# Tuning a minibinder against the ferric uptake regulation protein

The target is the ferric uptake regulation protein from Desulfovibrionaceae, a member of a family of metal-sensing bacterial gene regulators. Its site combines a partly hydrophobic helical surface near the N-terminus with neighbouring loops and acidic side chains. The binder has 67 residues and two helices.

Target sequence: MSFITDIMKTAEQVFIEFLKENNLSMTPQRKIIVETFLETEGHFSAERLCGLVKGKASEIGQATIYRTLKLLVDSGLAESIEVGDGSALYEHSYGHDHHDHLICVHCNRKIEIYDDAIEKRQEEVASELGFKLTRHRMYLFGICPECAGQES

Starting binder: SEEERGRRLARRLMRRIRALMRELERQGGGNAALKQEILALLREFYRTKVRVYKARRERERRERRNQ

Backbone model:
């Protein structure tokens, strides 16, 4: 059993505890939805999640998927982010709060990065200016190695 | 506040999880005790996220009532 599988099982166990506290259970359909959610990286729409779930189990209805997603949000395992047109994007909490991005300006390759010194310096700068840092997202723009040979 | 404390704890837990995951990779991935420590921290991270969300919902409920 892979360690990634162990990580996903840990999230599922916490969600099962949340369901029990709310007089609900982890049904087989709910389990498929949760597993698909935890496997999906980055930000995604409820529509995309529905497509992925139905690809695995076409009998699972859209309403069941939306209800489970709402339970994931209510439990704090999912975060929703409203975009400019009023629709929502979702992300599992494990992948959301701690990643900065390096983006190639020519090919749009995106690499997630994490660096303790950058994290600490962000907190220090905010504090020095009198801010309480509550969240952050930092994008670094540059030229990836493949594109650098084409730039003159 | 309980929400702020929870967010700070969640950050600390994730930092430690990532450091231990790097250590696991350096060791070749076979250290069962290290894997169990990472999973224990991950459980606490998710439980902390649940607490933060509940605290946020309670704050928003209070603010709505006071308007």
């Amino acid at each position: 059993m892979s360690f990634i599988t162990d990580i996903m099982k840990t999230a599922e166990q916490v969600f099962i505890e949340f369901l029990k506290e709310n007089n609900l259970s982890m049904t087989p359909q709910r389990k498929i939805i949760v597993e698909t959610f935890l496997e999906t990286e980055g930000h995604f729409s409820a529509e995309r999640l529905c497509g992925l779930v139905k690809g695995k189990a076409s009998e699972i209805g859209q309403a069941t998927i939306y209800r489970t997603l709402k339970l994931l949000v209510d439990s704090g395992l999912a975060e929703s982010i409203e975009v400019g047109d009023g629709s929502a994007l979702y992300e599992h909490s494990y992948g959301h709060d701690h990643h900065d991005h390096l983006i190639c300006v020519h090919c749009n390759r995106k690499i997630e990065i994490y660096d303790d010194a950058i994290e600490k310096r962000q907190e220090e700068v905010a504090s020095e200016l009198g801010f309480k840092l509550t969240r952050h997202r930092m994008y670094l723009f540059g030229i990836c190695p493949e594109c650098a040979g084409q730039e003159s | 506040s309980e929400e702020e404390r929870g967010r700070r704890l969640a950050r600390r837990l994730m930092r430690r999880i990532r450091a231990l995951m790097r250590e696991l990779e350096r060791q070749g991935g076979g250290n069962a005790a290290l894997k169990q420590e990472i999973l224990a921290l991950l459980r606490e991270f998710y439980r902390t996220k649940v607490r933060v969300y509940k605290a946020r919902r309670e704050r928003e409920r209070r603010e709505r009532r006071n308007q």

Every structure and binding outcome here comes from computation, not from experiment.

## Round 1: R57K

Problem: Binder R57, on helix 2, has no steady target contact. Is any binding penalty predicted from R57K?

Solution: None, and no bonus either. The lysine keeps the positive charge and only grazes target D74. The starting design remains the best design so far.

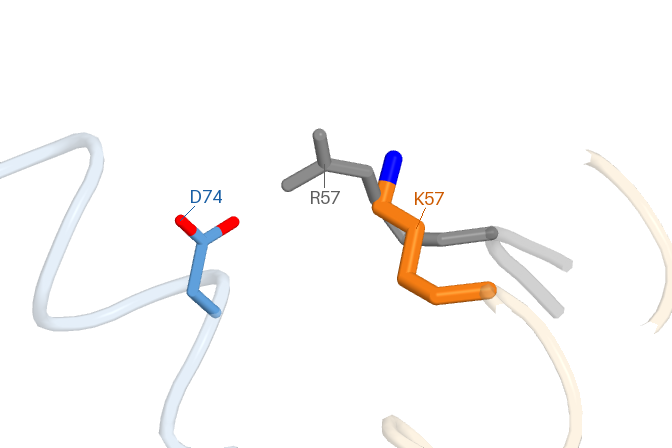
R57K beside target D74, with the old side chain gray, the new one orange and target residues blue. Throughout, dashed lines are the polar contacts of just the one model drawn; a bond that most other predictions lack is treated as absent in the text.

## Round 2: K35L+K49T

Problem: On helix 2, binder K35 rests against target F3, and binder K49 forms a salt bridge with target E79. Which is predicted to bind more tightly, K35L+K49T or the best design so far?

Solution: Neither; they look equivalent, and the pair is dropped. The binder sits differently, with its L35 against target V14 and its T49 against target F3, so the tie says little about either lysine's original role.

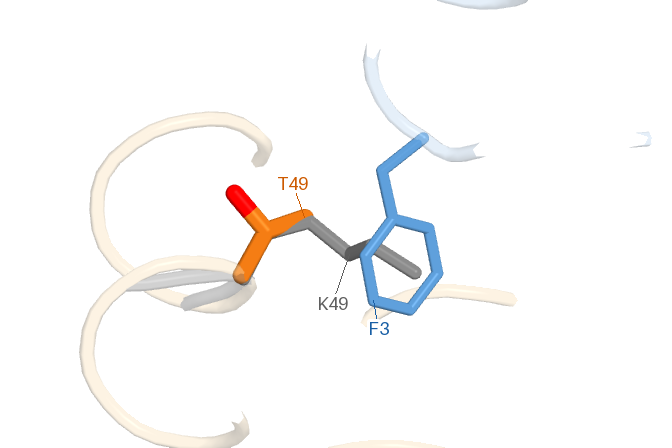
K49T near target F3, with the old binder laid onto the new pose.

## Round 3: E4P

Problem: Binder E4, early in helix 1, makes no lasting target contact. Does E4P improve or worsen modelled binding?

Solution: Neither, so E4 stays. Proline also lacks a steady contact. It usually disrupts helices, but is probably tolerated this near the start of one.

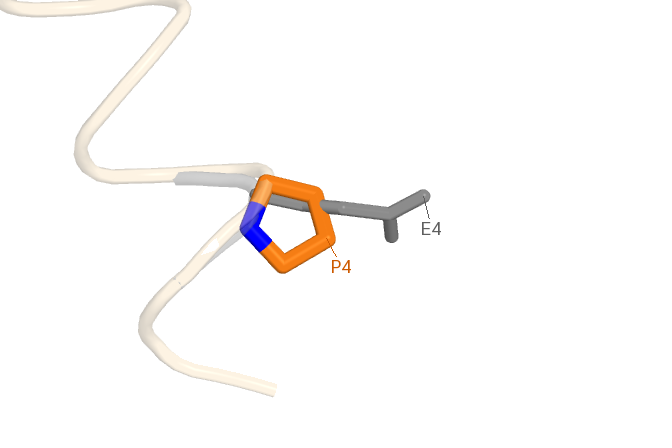
E4P, with the old binder laid onto the new pose and no target residue close enough to draw.

## Round 4: R43L

Problem: Binder R43, on helix 2, lies against target T10. Is R43L harmful or helpful to the predicted complex?

Solution: Helpful, and it is carried forward. Leucine keeps the contact, and binder Y46 now also reaches target T10. A compact hydrophobic side chain probably suits the threonine's methyl group better than a long, charged one.

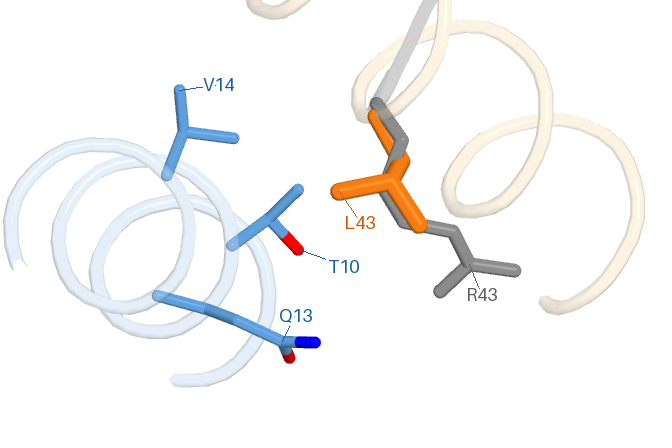
R43L with target T10, Q13 and V14.

## Round 5: L43I

Problem: Binder L43 now sits on target T10. If the binder carried L43I, would predicted binding get stronger?

Solution: No, it would weaken, so L43 stays. Isoleucine still meets T10, but the pose shifts: binder Y46 loses that threonine, while binder R22 gains a hydrogen bond to target Y114. Branching next to the backbone may fit poorly here, suggesting that shape matters alongside hydrophobicity.

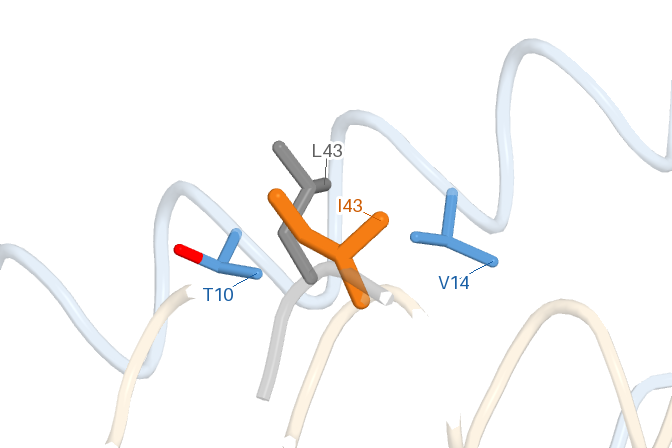
L43I with target T10 and V14.

## Round 6: M14K

Problem: Binder M14, on helix 1, leans on target Y94. Does computed binding get worse or better with M14K?

Solution: Most likely neither, and M14 is retained. Lysine still touches target Y94, now joined by binder I17. Its hydrocarbon stem may stand in for methionine.

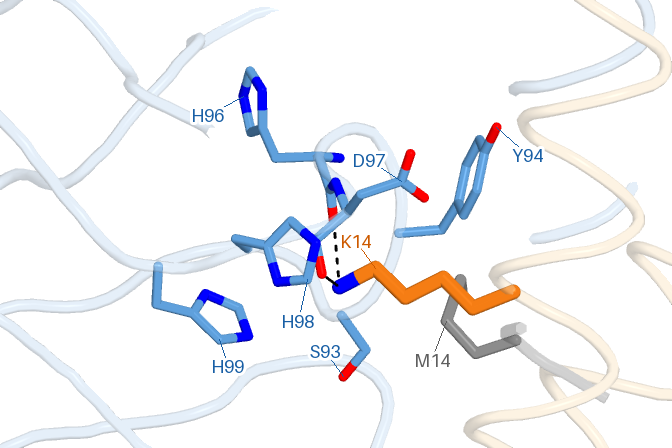
M14K near target S93, Y94 and H96 through H99.

## Round 7: K35F

Problem: Binder K35 contacts target F3. Does K35F carry any predicted binding penalty?

Solution: Yes, a large one, and K35 stays. The binder cannot be placed reliably, so contacts offer no explanation. An aromatic neighbour on the target does not guarantee that another ring will fit.

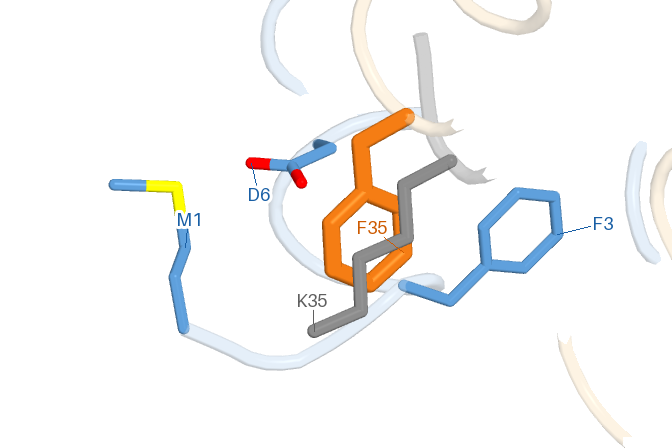
K35F with target M1, F3 and D6.

## Round 8: K49H

Problem: Binder K49 pairs with target E79. Compare K49H with the best design so far: which is expected to bind more tightly?

Solution: The best design so far, which keeps K49. The variant's pose is uncertain. Histidine, shorter and mostly uncharged, may fail to sustain the salt bridge, although threonine was tolerated here alongside K35L in a different pose.

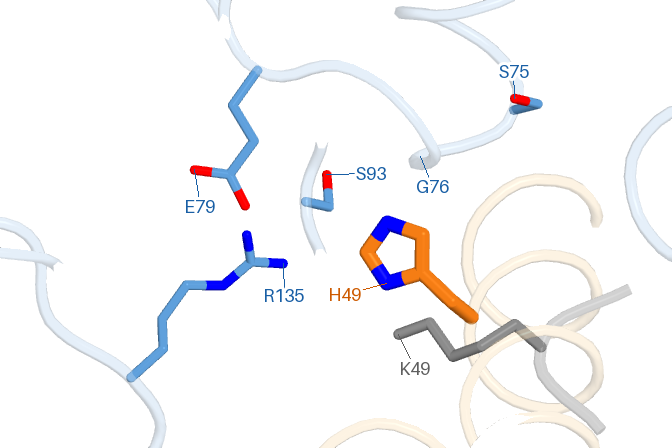
K49H with target S75, G76, E79, S93 and R135.

## Round 9: Y53A

Problem: Binder Y53, on helix 2, lies across target V73, D74 and S75 and hydrogen-bonds to D74. Does Y53A improve or worsen predicted binding?

Solution: It improves it greatly and is carried forward. Alanine only brushes target D74, S75 and G76. Binder R57 now rests on D74 and hydrogen-bonds to its backbone, and binder R47 meets target V14, though binder K54 loses its salt bridge with target E21. Removing the bulky ring may let the helix settle more favorably.

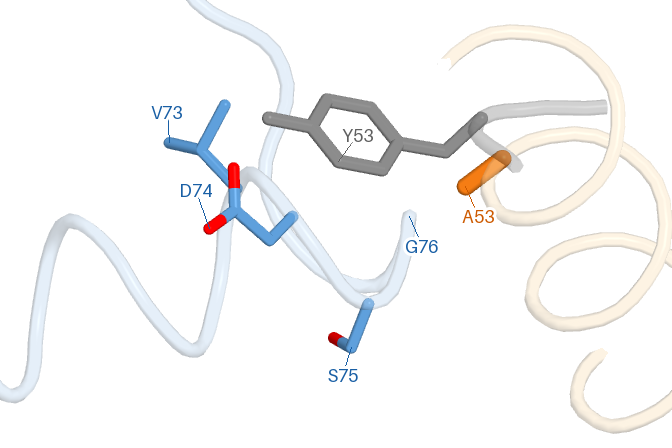
Y53A with target V73, D74, S75 and G76.

## Round 10: L39I+L43S

Problem: On helix 2, binder L39 nestles among target F3, D6 and I7, while binder L43 covers target T10. Is L39I+L43S harmful or helpful to the modelled complex?

Solution: Harmful, so both leucines stay. Isoleucine keeps the same partners, serine only skims target T10 and V14, and binder M21 loses target F3. Reduced hydrophobic cover at position 43 is a plausible cause, but neither mutation is tested alone.

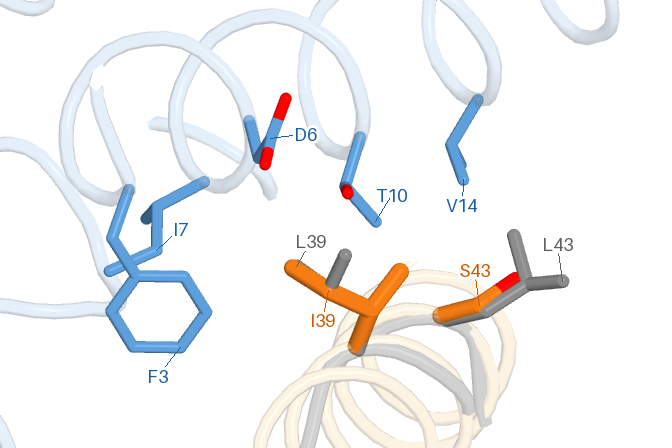
L39I+L43S with target F3, D6, I7, T10 and V14, the old binder laid onto the new pose.

## Round 11: F45Y

Problem: Binder F45, on helix 2, touches target S93. Would F45Y strengthen predicted binding?

Solution: No, it would stay about the same, and F45 remains. Tyrosine hydrogen-bonds to target D97 and the backbone of target S93, while binder M21 loses target F3. The new bonds may merely repay the cost of taking polar groups out of water.

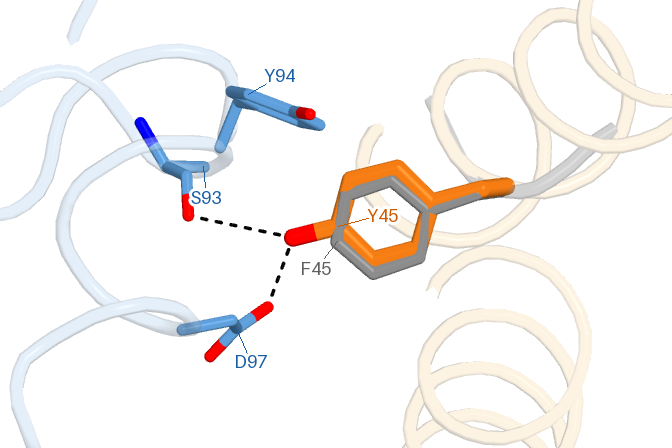
F45Y with target S93, Y94 and D97, the old binder laid onto the new pose.

## Round 12: L42Y+Y46F

Problem: Midway along helix 2, binder L42 meets target I7 and Y94, and binder Y46 sits among target T10, A11, V14, L77 and Y94. Does computed binding get worse or better with L42Y+Y46F?

Solution: Better, most likely, and both mutations are carried forward. Each position keeps its partners. A larger ring at 42 may fill space better, or losing the hydroxyl at 46 may suit its largely nonpolar surroundings. Their contributions cannot be separated.

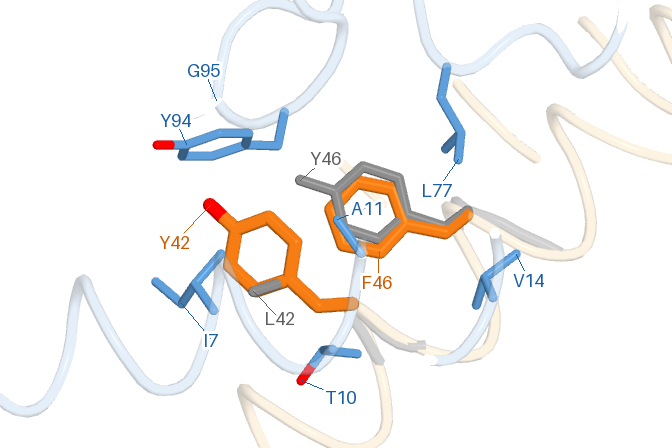
L42Y+Y46F with target I7, T10, A11, V14, L77 and Y94, the old binder laid onto the new pose.

## Round 13: R22D+L39F

Problem: Binder R22, on helix 1, grazes target Y114, and binder L39 contacts target F3, D6 and I7. Is any binding penalty expected from R22D+L39F?

Solution: Yes, a large one, and the pair is dropped. Aspartate has no steady contact, phenylalanine keeps leucine's partners, and binder M21 loses target F3. Crowding at 39 or charge reversal at 22 could be responsible; the contacts do not settle it.

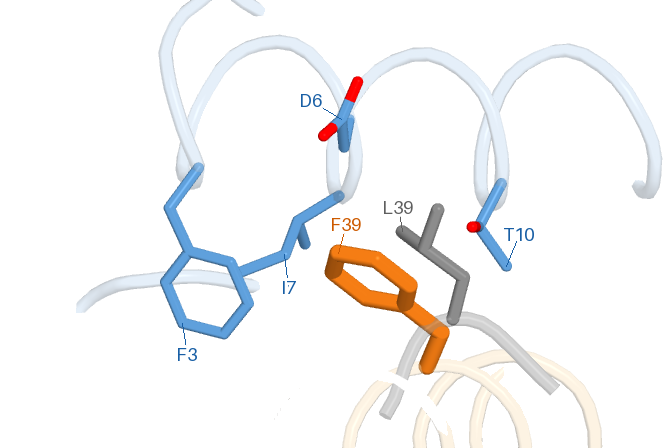
L39F with target F3, D6, I7 and T10.

## Round 14: R15K

Problem: Binder R15, on helix 1, lightly touches target Y114 and E123. Which has the tighter predicted binding, R15K or the best design so far?

Solution: They look equivalent, so R15 stays. Lysine makes no lasting contact, suggesting that those light touches contribute little.

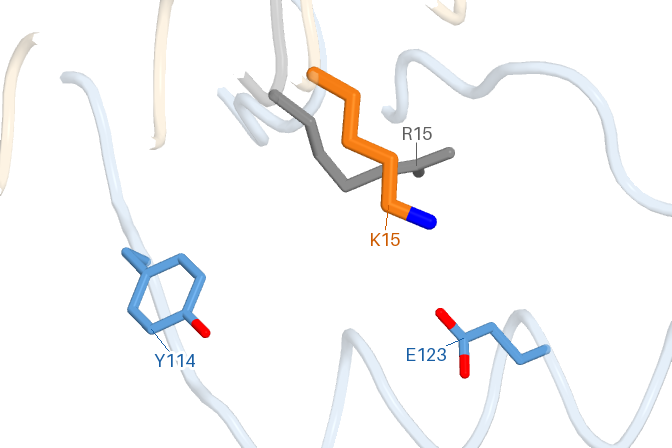
R15K with target Y114 and E123.

## Round 15: R11N

Problem: Binder R11, on helix 1, just reaches target E123. Does R11N improve or worsen modelled binding?

Solution: It looks neutral, and R11 remains. Asparagine has no steady partner, so neither length nor charge seems important at this peripheral position.

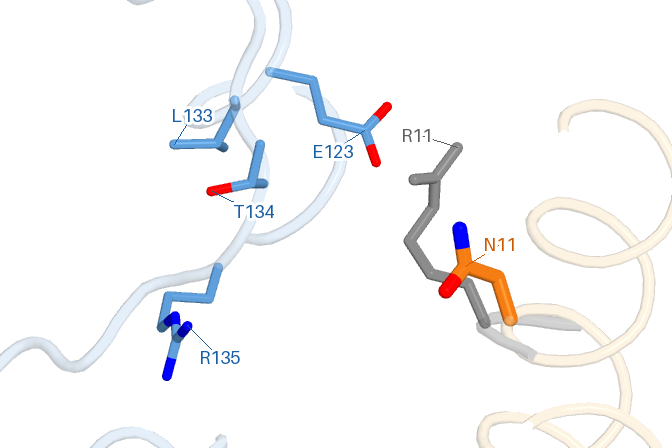
R11N with target E123, L133, T134 and R135.

## Round 16: M21K

Problem: Binder M21, on helix 1, rests on target F3. Is M21K harmful or helpful to the predicted complex?

Solution: Roughly neutral, and M21 stays. Lysine gives up the contact, which suggests that its loss alone does not explain the penalties in rounds 10 and 13.

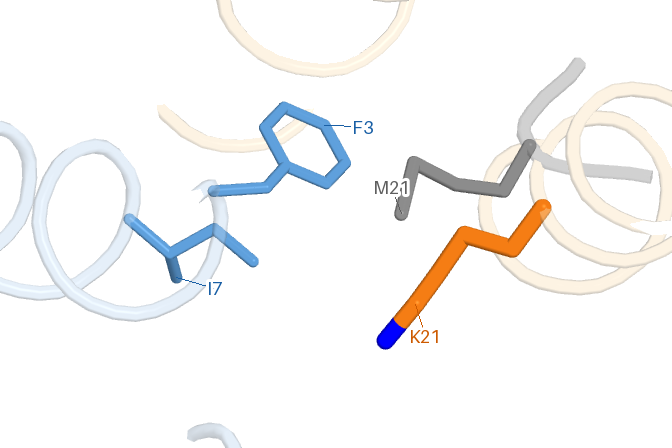
M21K with target F3 and I7.

## Round 17: R57K

Problem: Binder R57 now lies against target D74 and hydrogen-bonds to its backbone. In this setting, would R57K strengthen predicted binding?

Solution: No, it would stay about the same, so R57 is retained. Lysine forms a salt bridge with D74, apparently trading one polar interaction for a comparable one.

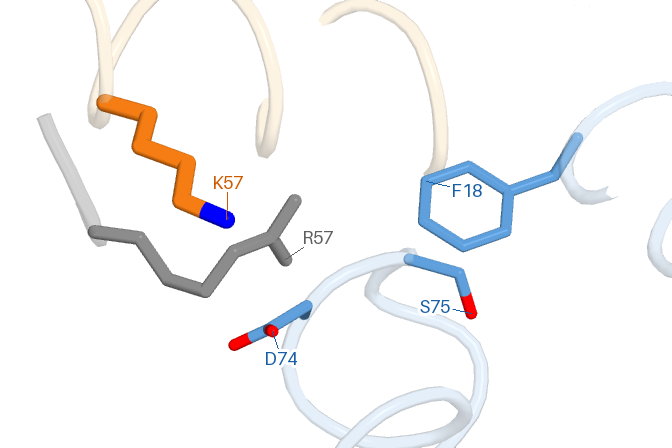
R57K with target F18, D74 and S75.

## What the target wants from a binder

The best design overall comes from round 12 and carries L42Y+R43L+Y46F+Y53A. Its predicted binding is far better than that of the start.

Final binder: SEEERGRRLARRLMRRIRALMRELERQGGGNAALKQEILALYLEFFRTKVRVAKARRERERRERRNQ

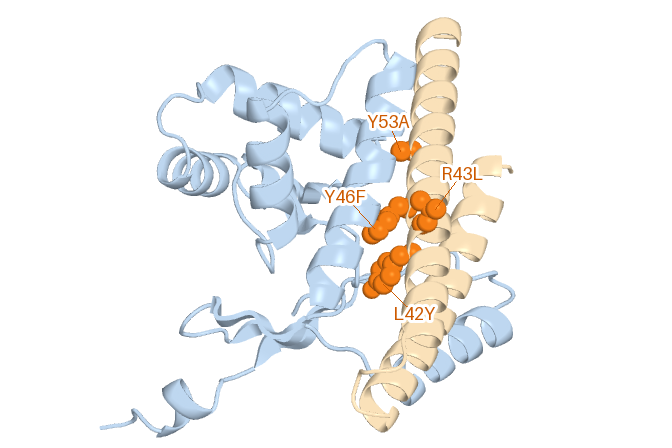
The final complex, with the target pale blue, the binder pale orange and side chains that differ from the start as orange spheres.

The predictions favor a largely hydrophobic face on binder helix 2. Its L39 covers target F3, D6 and I7, and its L43 covers target T10, where leucine outperforms arginine and isoleucine. Binder Y42 and F46, favored as a pair, span target I7, T10, A11, V14, L77 and Y94.

Around this core, the favored design places positive side chains by acidic target residues: binder R47 by E17, K49 by E79, R18 by D97, and arginine or lysine at 57 by D74. At binder position 53, small alanine is strongly preferred to tyrosine. Positions 4, 11, 14, 15, 21 and 45 tolerate the mutations tried.

The predictions argue against phenylalanine at 35, histidine at 49, and the combinations L39I+L43S and R22D+L39F. Overall, they appear to reward side chains of fitting size and shape more than an added hydrogen bond.